The binder, an antibody Fv, covers a patch of strands and adjoining helical turns on a CENP-V/GFA domain-containing protein from Actinomycetota. Leucines and a valine give this surface a hydrophobic centre, with charged side chains and an acidic loop around the rim.

Target sequence: MSSPVSLPLTGGCGCGAVRFELDAPPQIAVYCHCTRCRRRSGTNAGASARVDPATFRLVAGEEHLRAWQAEGGLEKVFCGSCGSGVLARRGDDGAVMVVRMGAFDGDPGVRPSAHQYTNYAAVWQPIPDDGLPRYPERMPS

Starting Fv: VH: QITLKESGPTLVKPTQTLTLTCTVSGFSLSFLNVNWIRQPPGKALEWLGVIRIGGPPKYNAAFMSRLTITKDNSKNQVVLTMNNMDPVDTATYYCARGGFAFKGFVFLYWGQGTLVTVSS VL: DIQMTQSPSSLSASVGDRVTITCKASQDIDSYLAWYQQKPGKAPKLLIYDSFKRLTGVPDRFSGSGYGTDFTFTISSLQPEDIATYFCQQAEEYPLTFGQGTKLEIK

Structure prediction before any mutation:
């Protein structure tokens, strides 16, 4: 009775080739306005959720996955067939640390709780007055 | 199609160094970890170690003093080197990998295995 | 190191029988337990991970259960093609360790 969402959570890429499940809700989600997140997502900010790697499962489409890694960052994993960003993982052991909010099929049960790297926000889209904290750089852990 | 294939079979004399090459296809070594596992005849499997996408390899402490695992991403090859071979090291040697999101601790894809015989 | 103790070491059963194999870990491994099938001269084949999760394409007569230290693998109705050695593997920590196996034969 107490679960806010039906588990496992499901999701994938836009073309349906890549599919995943998550056995627990994400831990925290944020809007990131850094230049790399804007360019990767093709919009004013990335919206991503931190997950417990032990709860993530890829269920289809491993052969479609491609990756890009910026200096000092997680490996950004996307569908090579349709370009949809799906997740980010640690470079040394492949642990899935982040899932893109837009990749969930339905409501993941969490909301972005802050805007980070607002110093780099797109000049063409003001950050909404949504009551969330704004951090000029990385949100404190 | 994901495949792994071990070189061999190999006959090695006691005290010599074993070198095995695992050639992979259908995935990138910069993207997935590869493990070495062996099975002595009629005995349990023994995990030897893993070469990770980044960072240093991890080894089973029981073999660590004589075991080295390396890779060449451009050649799709993972190489196992084991020094000072002994007849008790006679086994079928496998390279294997997990699925993308299984933490890498279970083995979804296996090579066919290669017999290594250590005898005088 | 986590030791995996499997029983029985061998088992004979008839087609249609329910078969049960157990695996015990020397310490708590939560649900991080896998089951493999190995036919003679072949590489192992993963059937079940996380104690109870069946890999896609594995027939539903194969099942697993357990948590902590005590785990069970079941074949609900034995088929002739199920002749193999079955073994467990703990997936909790390095070094990864395996049970010694159960050789399954048809009567």
């Amino acid at each position: 009775m107490s679960s806010p969402v039906s588990l496992p959570l499901t999701g994938g890429c836009g073309c349906g080739a890549v599919r995943f499940e998550l056995d627990a809700p994400p831990q925290i989600a944020v809007y990131c306005h850094c230049t790399r997140c804007r360019r990767r997502s093709g919009t004013n900010a990335g919206a991503s959720a931190r997950v417990d790697p032990a709860t993530f499962r890829l269920v289809a489409g491993e052969e479609h996955l491609r990756a890009w890694q910026a200096e000092g960052g997680l490996e950004k994993v996307f569908c090579g067939s349709c370009g949809s960003g799906v997740l980010a993982r640690r470079g040394d052991d492949g642990a899935v640390m982040v899932v893109r909010m837009g990749a969930f099929d339905g409501d993941p049960g969490v909301r972005p709780s802050a805007h980070q790297y607002t110093n780099y926000a797109a000049v063409w889209q003001p950050i909404p007055d949504d009551g969330l904290p704004r951090y000029p750089e990385r949100m404190p852990s | 199609q994901i495949t792994l294939k071990e070189s061999g079979p190999t006959l090695v004399k006691p005290t010599q160094t074993l070198t095995l090459t695992c050639t992979v296809s259908g995935f990138s070594l910069s993207f997935l970890n590869v493990n070495w596992i062996r099975q002595p005849p009629g005995k349990a499997l023994e995990w030897l170690g893993v070469i990770r996408i980044g960072g240093p390899p991890k080894y089973n402490a029981a073999f660590m003093s004589r075991l080295t695992i390396t890779k060449d991403n451009s050649k799709n090859q993972v190489v196992l080197t084991m020094n000072n071979m002994d007849p008790v090291d006679t086994a079928t040697y496998y390279c294997a990998r997990g699925g993308f999101a299984f933490k890498g601790f279970v083995f979804l894809y296996w090579g066919q295995g290669t017999l290594v015989t250590v005898s005088s | 190191d986590i030791q995996m103790t499997q029983s029985p070491s061998s088992l004979s059963a008839s087609v249609g029988d329910r078969v049960t194999i157990t695996c015990k870990a020397s310490q708590d491994i939560d649900s991080y337990l896998a089951w493999y099938q190995q036919k003679p001269g072949k590489a192992p084949k993963l059937l079940i991970y996380d104690s109870f999760k069946r890999l896609t394409g594995v027939p539903d007569r194969f099942s697993g259960s357990g948590y902590g230290t005590d785990f069970t693998f079941t074949i609900s109705s034995l088929q002739p093609e199920d002749i193999a050695t079955y073994f467990c593997q703990q997936a909790e920590e390095y070094p990864l360790t395996f049970g010694q196996g159960t050789k399954l034969e048809i009567k």

All structures and outcomes here reflect how a predictive model sees the interface, and none is measured at the bench. HC and LC mark the binder's heavy and light chains, each numbered sequentially.

## Mutant 1: HC Phe31Tyr + Ile53Phe

HC Phe31 lies against target Leu65, Ala67, Val77 and Arg89, while HC Ile53 rests on target Gly91 and Asp92. With both enlarged, the Fv is predicted to bind far more weakly. It has no reliable pose, and neither edit can be singled out as the cause.

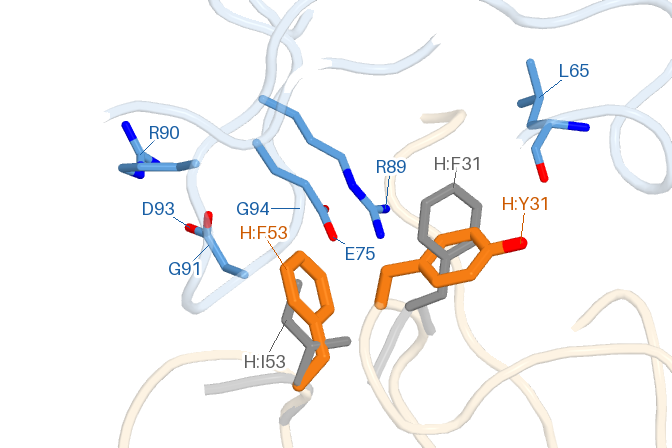
HC Phe31Tyr + Ile53Phe laid onto the parent pose, with old side chains gray, new ones orange and target residues, including Leu65, Arg89 and Gly91, blue. These views use one predicted model apiece and draw its polar contacts as dashes; the description keeps to bonds found in a majority of the models.

## Mutant 2: HC Ala101Trp + LC Tyr32Met

HC Ala101, in CDR-H3, contacts target Phe56, and LC Tyr32 just grazes target Ala54. The pair of edits is predicted to impair binding, leaving the placement uncertain. An indole may be too large for a site that holds a methyl group, though the LC edit could also contribute.

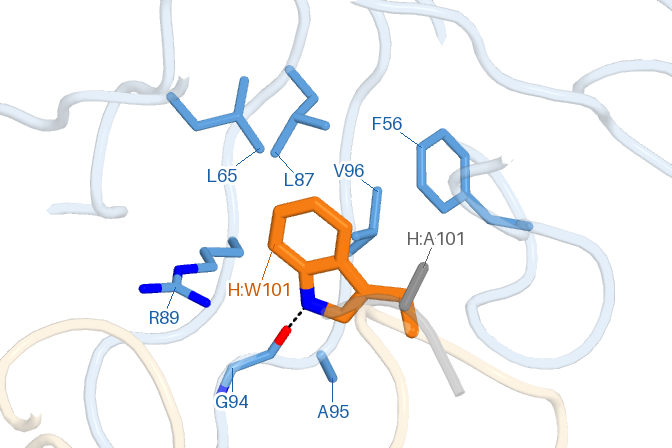
HC Ala101Trp with target Phe56, Leu87 and Val96.

## Mutant 3: HC Ile53Arg

A long, positive side chain replaces the CDR-H2 isoleucine that sits against target Gly91 and Asp92. This mutant is expected to be a weaker binder. No dependable contacts emerge, but nearby acidic residues are apparently not enough to favor arginine in this parent sequence.

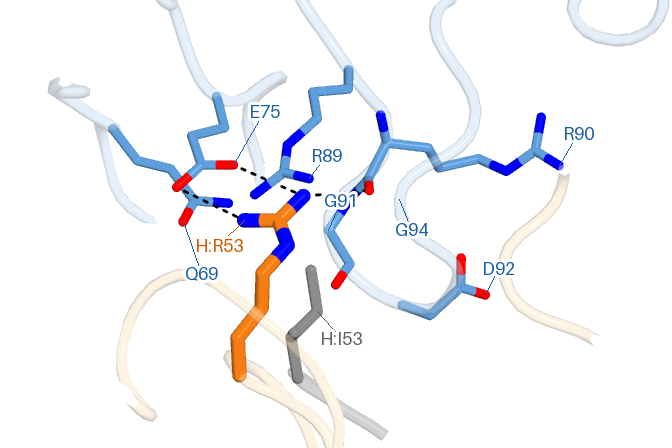
HC Ile53Arg with target Glu75, Arg89, Gly91 and Asp92.

## Mutant 4: HC Ile53Ser

The same isoleucine, on target Gly91 and Asp92, now becomes small and polar. The edit is predicted to destabilize the complex. The pose is uncertain, but serine plausibly gives up contact with the loop and supplies nothing in exchange.

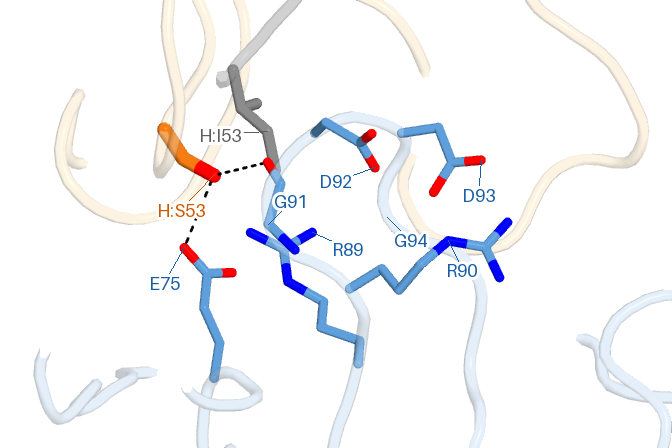
HC Ile53Ser beside target Gly91, Asp92 and Asp93.

## Mutant 5: HC Ile53Gly + Lys103Ala

These edits remove the HC Ile53 side chain from target Gly91 and Asp92 and shorten HC Lys103, which leans on target Ala54. The Fv is predicted to bind more weakly and cannot be placed with confidence. Lost packing at either site could be responsible.

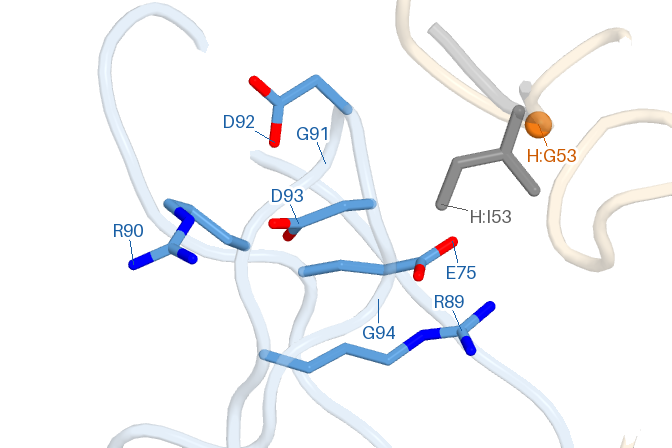
HC Ile53Gly laid onto the parent pose, near target Gly91 and Asp92.

## Mutant 6: HC Phe100Arg

HC Phe100 sits in the middle of the patch, among target Leu58, Glu62, Leu65, Leu87 and Arg89. Arginine here is predicted to impair binding severely. There is no trustworthy pose, but burying a charge among leucines, beside another arginine, is probably costly.

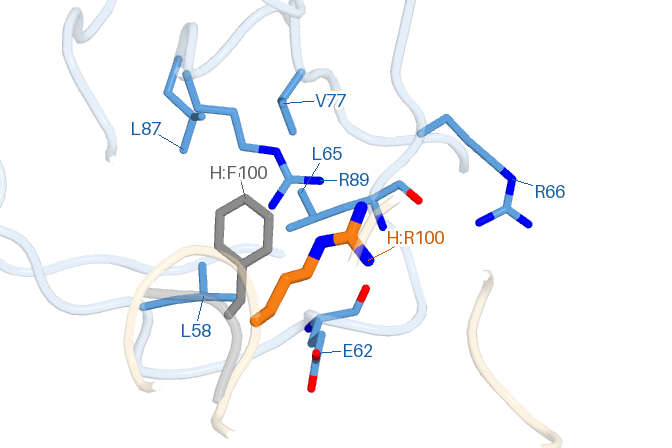
HC Phe100Arg laid onto the parent pose, among target Leu58, Leu65, Leu87 and Arg89.

## Mutant 7: HC Arg97Phe

HC Arg97 forms a salt bridge with target Glu62. With phenylalanine in its place, the Fv is expected to be a much weaker binder. Its contacts are unresolved, though the likely cost is leaving the glutamate without its partner. The starting Fv remains the parent sequence.

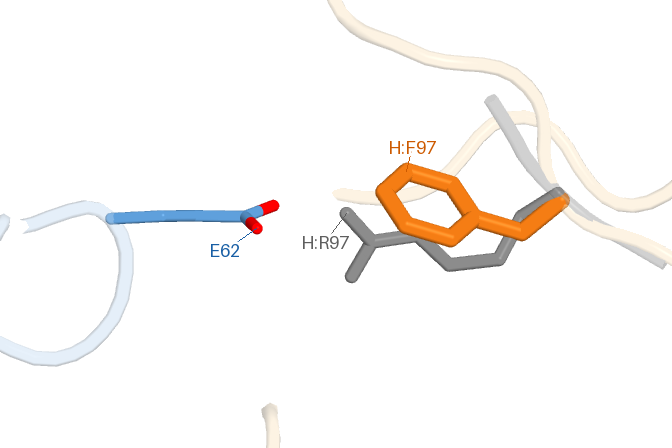
HC Arg97Phe laid onto the parent pose, opposite target Glu62.

## Mutant 8: HC Ala101Gly

This edit takes the methyl group off HC Ala101, which touches target Phe56. The mutant is predicted to bind far more tightly and becomes the parent sequence.

The glycine only brushes target Phe56, Arg57, Leu58 and Val96. Elsewhere, HC Arg52 settles against target Asp92 and Asp93, and HC Ile53 gains a backbone-to-backbone hydrogen bond with that same Asp92. Losing the side chain may let CDR-H3 sit closer or bend more freely, which would also fit the tryptophan result in mutant 2.

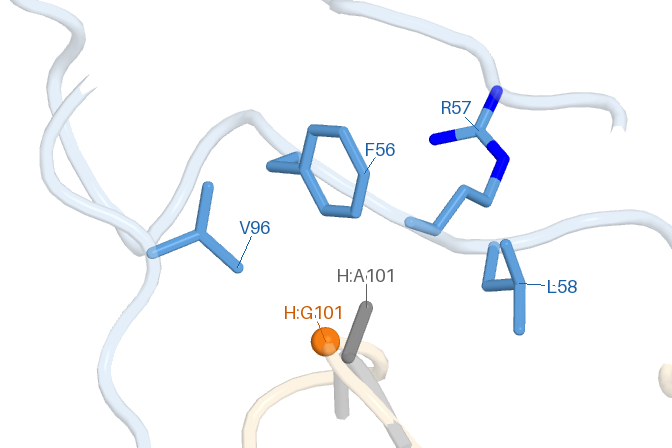
HC Ala101Gly with target Phe56, Arg57, Leu58 and Val96.

## Mutant 9: HC Ile53Arg + Gly54Asn

HC Ile53 now touches target Gly91 and Asp93 and keeps its backbone bond to Asp92. HC Gly54 makes main-chain hydrogen bonds with target Gly91 and Asp92. Together the edits are predicted to improve binding, and both are carried forward.

The pose shifts. HC Arg53 forms a salt bridge with target Glu75, hydrogen-bonds to the target backbone at Arg90 and Gly91, and lies along target Arg89 despite their like charges. HC Asn54 touches target Gln69 and also bonds to Glu75. HC Asn33 and Arg52 let go of the acidic loop, while HC Gly104 and Phe105 take hold of it. Since arginine alone is unfavorable in mutant 3, its fit here probably depends on HC Asn54, HC Gly101 or both.

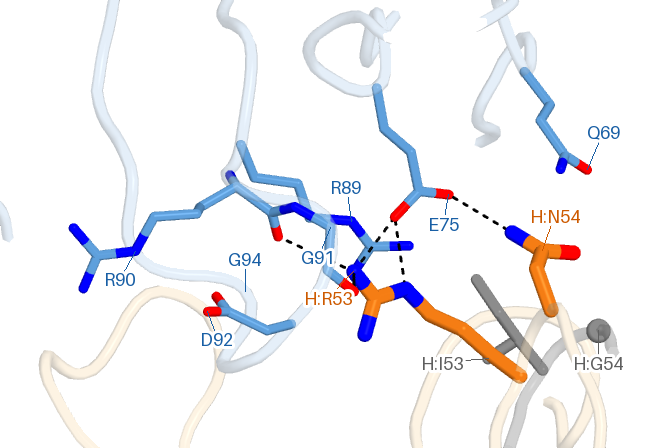
HC Ile53Arg + Gly54Asn, with the old binder laid onto the new pose, near target Gln69, Glu75 and Arg89.

## Mutant 10: HC Phe100Lys + Gly104Arg

HC Phe100 contacts target Phe56 as well as the leucine cluster, Glu62 and Arg89, and the HC Gly104 backbone bonds to target Asp93. The combination is predicted to destabilize the complex greatly, and no clear pose results. A charge in the hydrophobic centre is again the suspect, although the glycine edit may matter too.

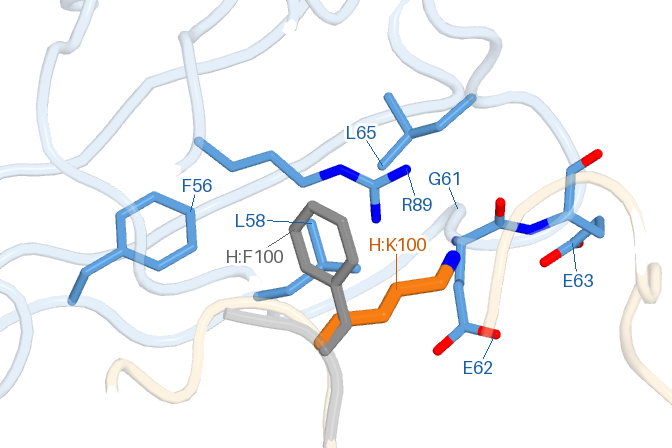
HC Phe100Lys laid onto the parent pose, among target Phe56, Leu58, Glu62 and Leu65.

## Mutant 11: HC Phe105His

HC Phe105 rests its ring on target Asp92 and Asp93. Histidine is predicted to stabilize the complex, so it joins the parent sequence. The new ring keeps both contacts and adds a hydrogen bond to target Asp92. A polar ring able to donate such a bond probably suits these carboxylates better than a phenyl group does.

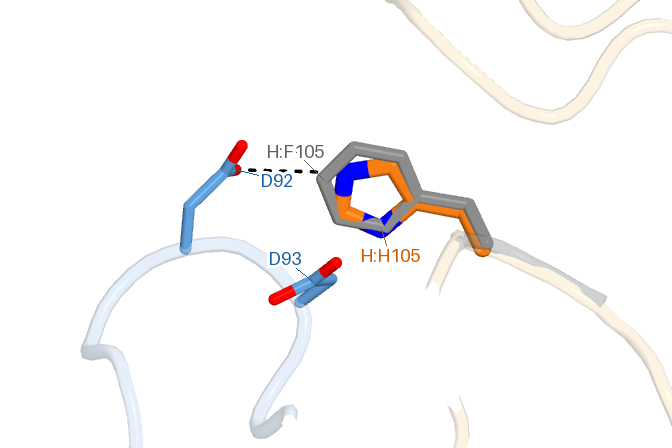
HC Phe105His with target Asp92 and Asp93.

## Mutant 12: HC Arg53Gly + Phe100Leu

HC Arg53 links target Glu75 to the loop backbone at Arg90 and Gly91, while HC Phe100 covers target Phe56 and the leucine cluster. The expected result is a far weaker binder, with no reliable placement. Glycine cannot make the arginine's side-chain bonds, and leucine may fill the centre less well, but the two effects cannot be separated.

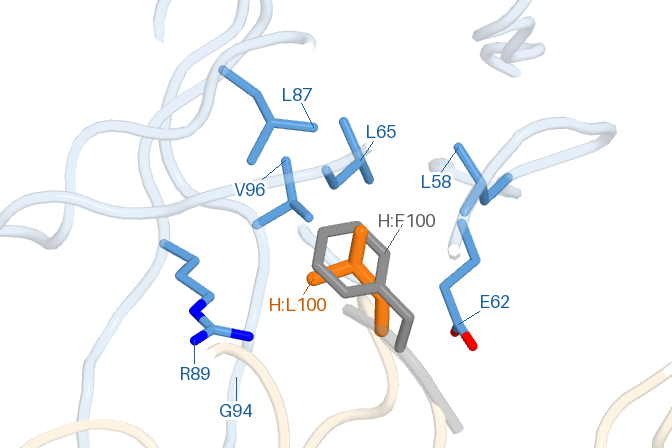
HC Phe100Leu among target Leu58, Leu65 and Leu87.

## Mutant 13: HC Lys103Ile

In the parent sequence, HC Lys103 makes only glancing contact with target Pro53, Arg90, Asp93 and Ala95. Isoleucine is predicted to impair binding and is not kept.

It packs against target Pro53 and Ala54, but HC Gly101 loses a backbone hydrogen bond with target Val96, and LC Tyr32 loses its bond to target Arg90. HC Phe100 also trades target Phe56 for Val96. The branched side chain seems to gain local packing by pulling CDR-H3 out of position.

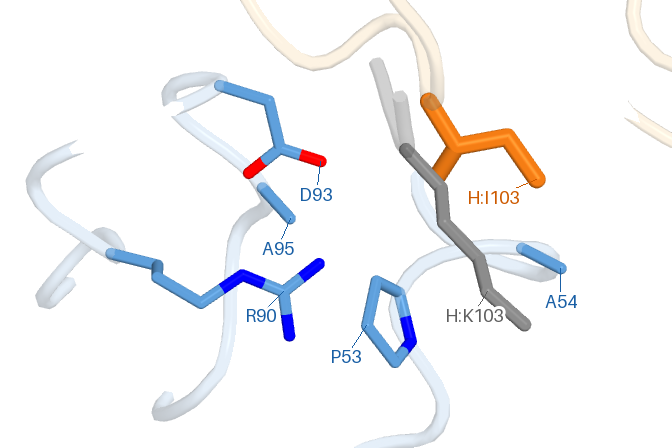
HC Lys103Ile with target Pro53, Ala54 and Arg90.

## Mutant 14: HC Phe31Ser

HC Phe31 spreads across target Leu65, Arg66, Ala67, Val77 and Arg89, with a backbone hydrogen bond to the last of these. The serine mutant is predicted to bind more weakly. It keeps that bond and adds one to the backbone of target Leu65, which probably does not make up for the ring's lost packing. LC Lys53 also loses its salt bridge with target Asp23, a change the local contacts do not explain.

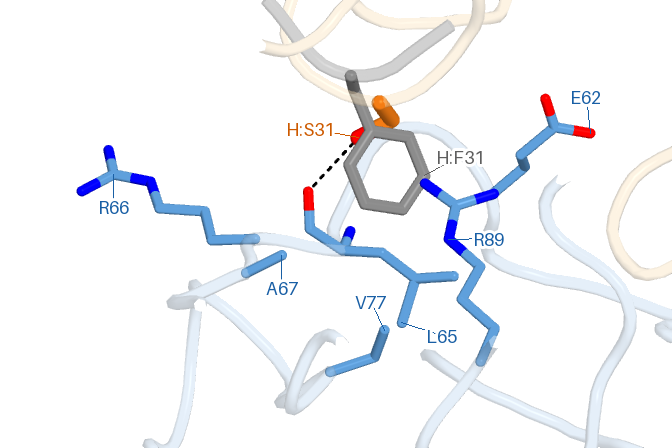
HC Phe31Ser with target Leu65, Ala67, Val77 and Arg89.

## What the predictions favor

The best design overall is mutant 11, carrying HC Ile53Arg + Gly54Asn + Ala101Gly + Phe105His. Its interface is confidently modelled, and it is predicted to bind far more tightly than the starting Fv.

Final Fv: VH: QITLKESGPTLVKPTQTLTLTCTVSGFSLSFLNVNWIRQPPGKALEWLGVIRRNGPPKYNAAFMSRLTITKDNSKNQVVLTMNNMDPVDTATYYCARGGFGFKGHVFLYWGQGTLVTVSS VL: DIQMTQSPSSLSASVGDRVTITCKASQDIDSYLAWYQQKPGKAPKLLIYDSFKRLTGVPDRFSGSGYGTDFTFTISSLQPEDIATYFCQQAEEYPLTFGQGTKLEIK

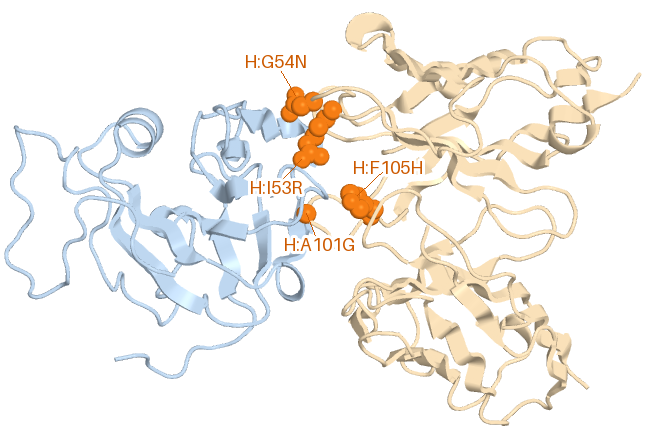
The whole final complex, with the target pale blue, the binder pale orange and the side chains that differ from the start as orange spheres.

On the hydrophobic strands, the predictions favor phenylalanine at HC 100 and HC 31. They favor glycine at HC 101, whose backbone pairs with target Val96 in the final design.

Around the rim, they favor polar partners for the acidic residues: HC Arg97 for target Glu62, HC Arg53 together with Asn54 for target Glu75, and HC His105 for target Asp92. The HC Gly104 backbone holds target Asp93, while LC Tyr32 and Lys53 meet target Arg90 and Asp23, respectively.

They argue against positive charge at HC 100, bulk at HC 101, a small polar residue at HC 31, and hydrophobic replacements for HC Arg97 or Lys103. A new contact appears to be worth having only when it outweighs what the rest of the interface gives up.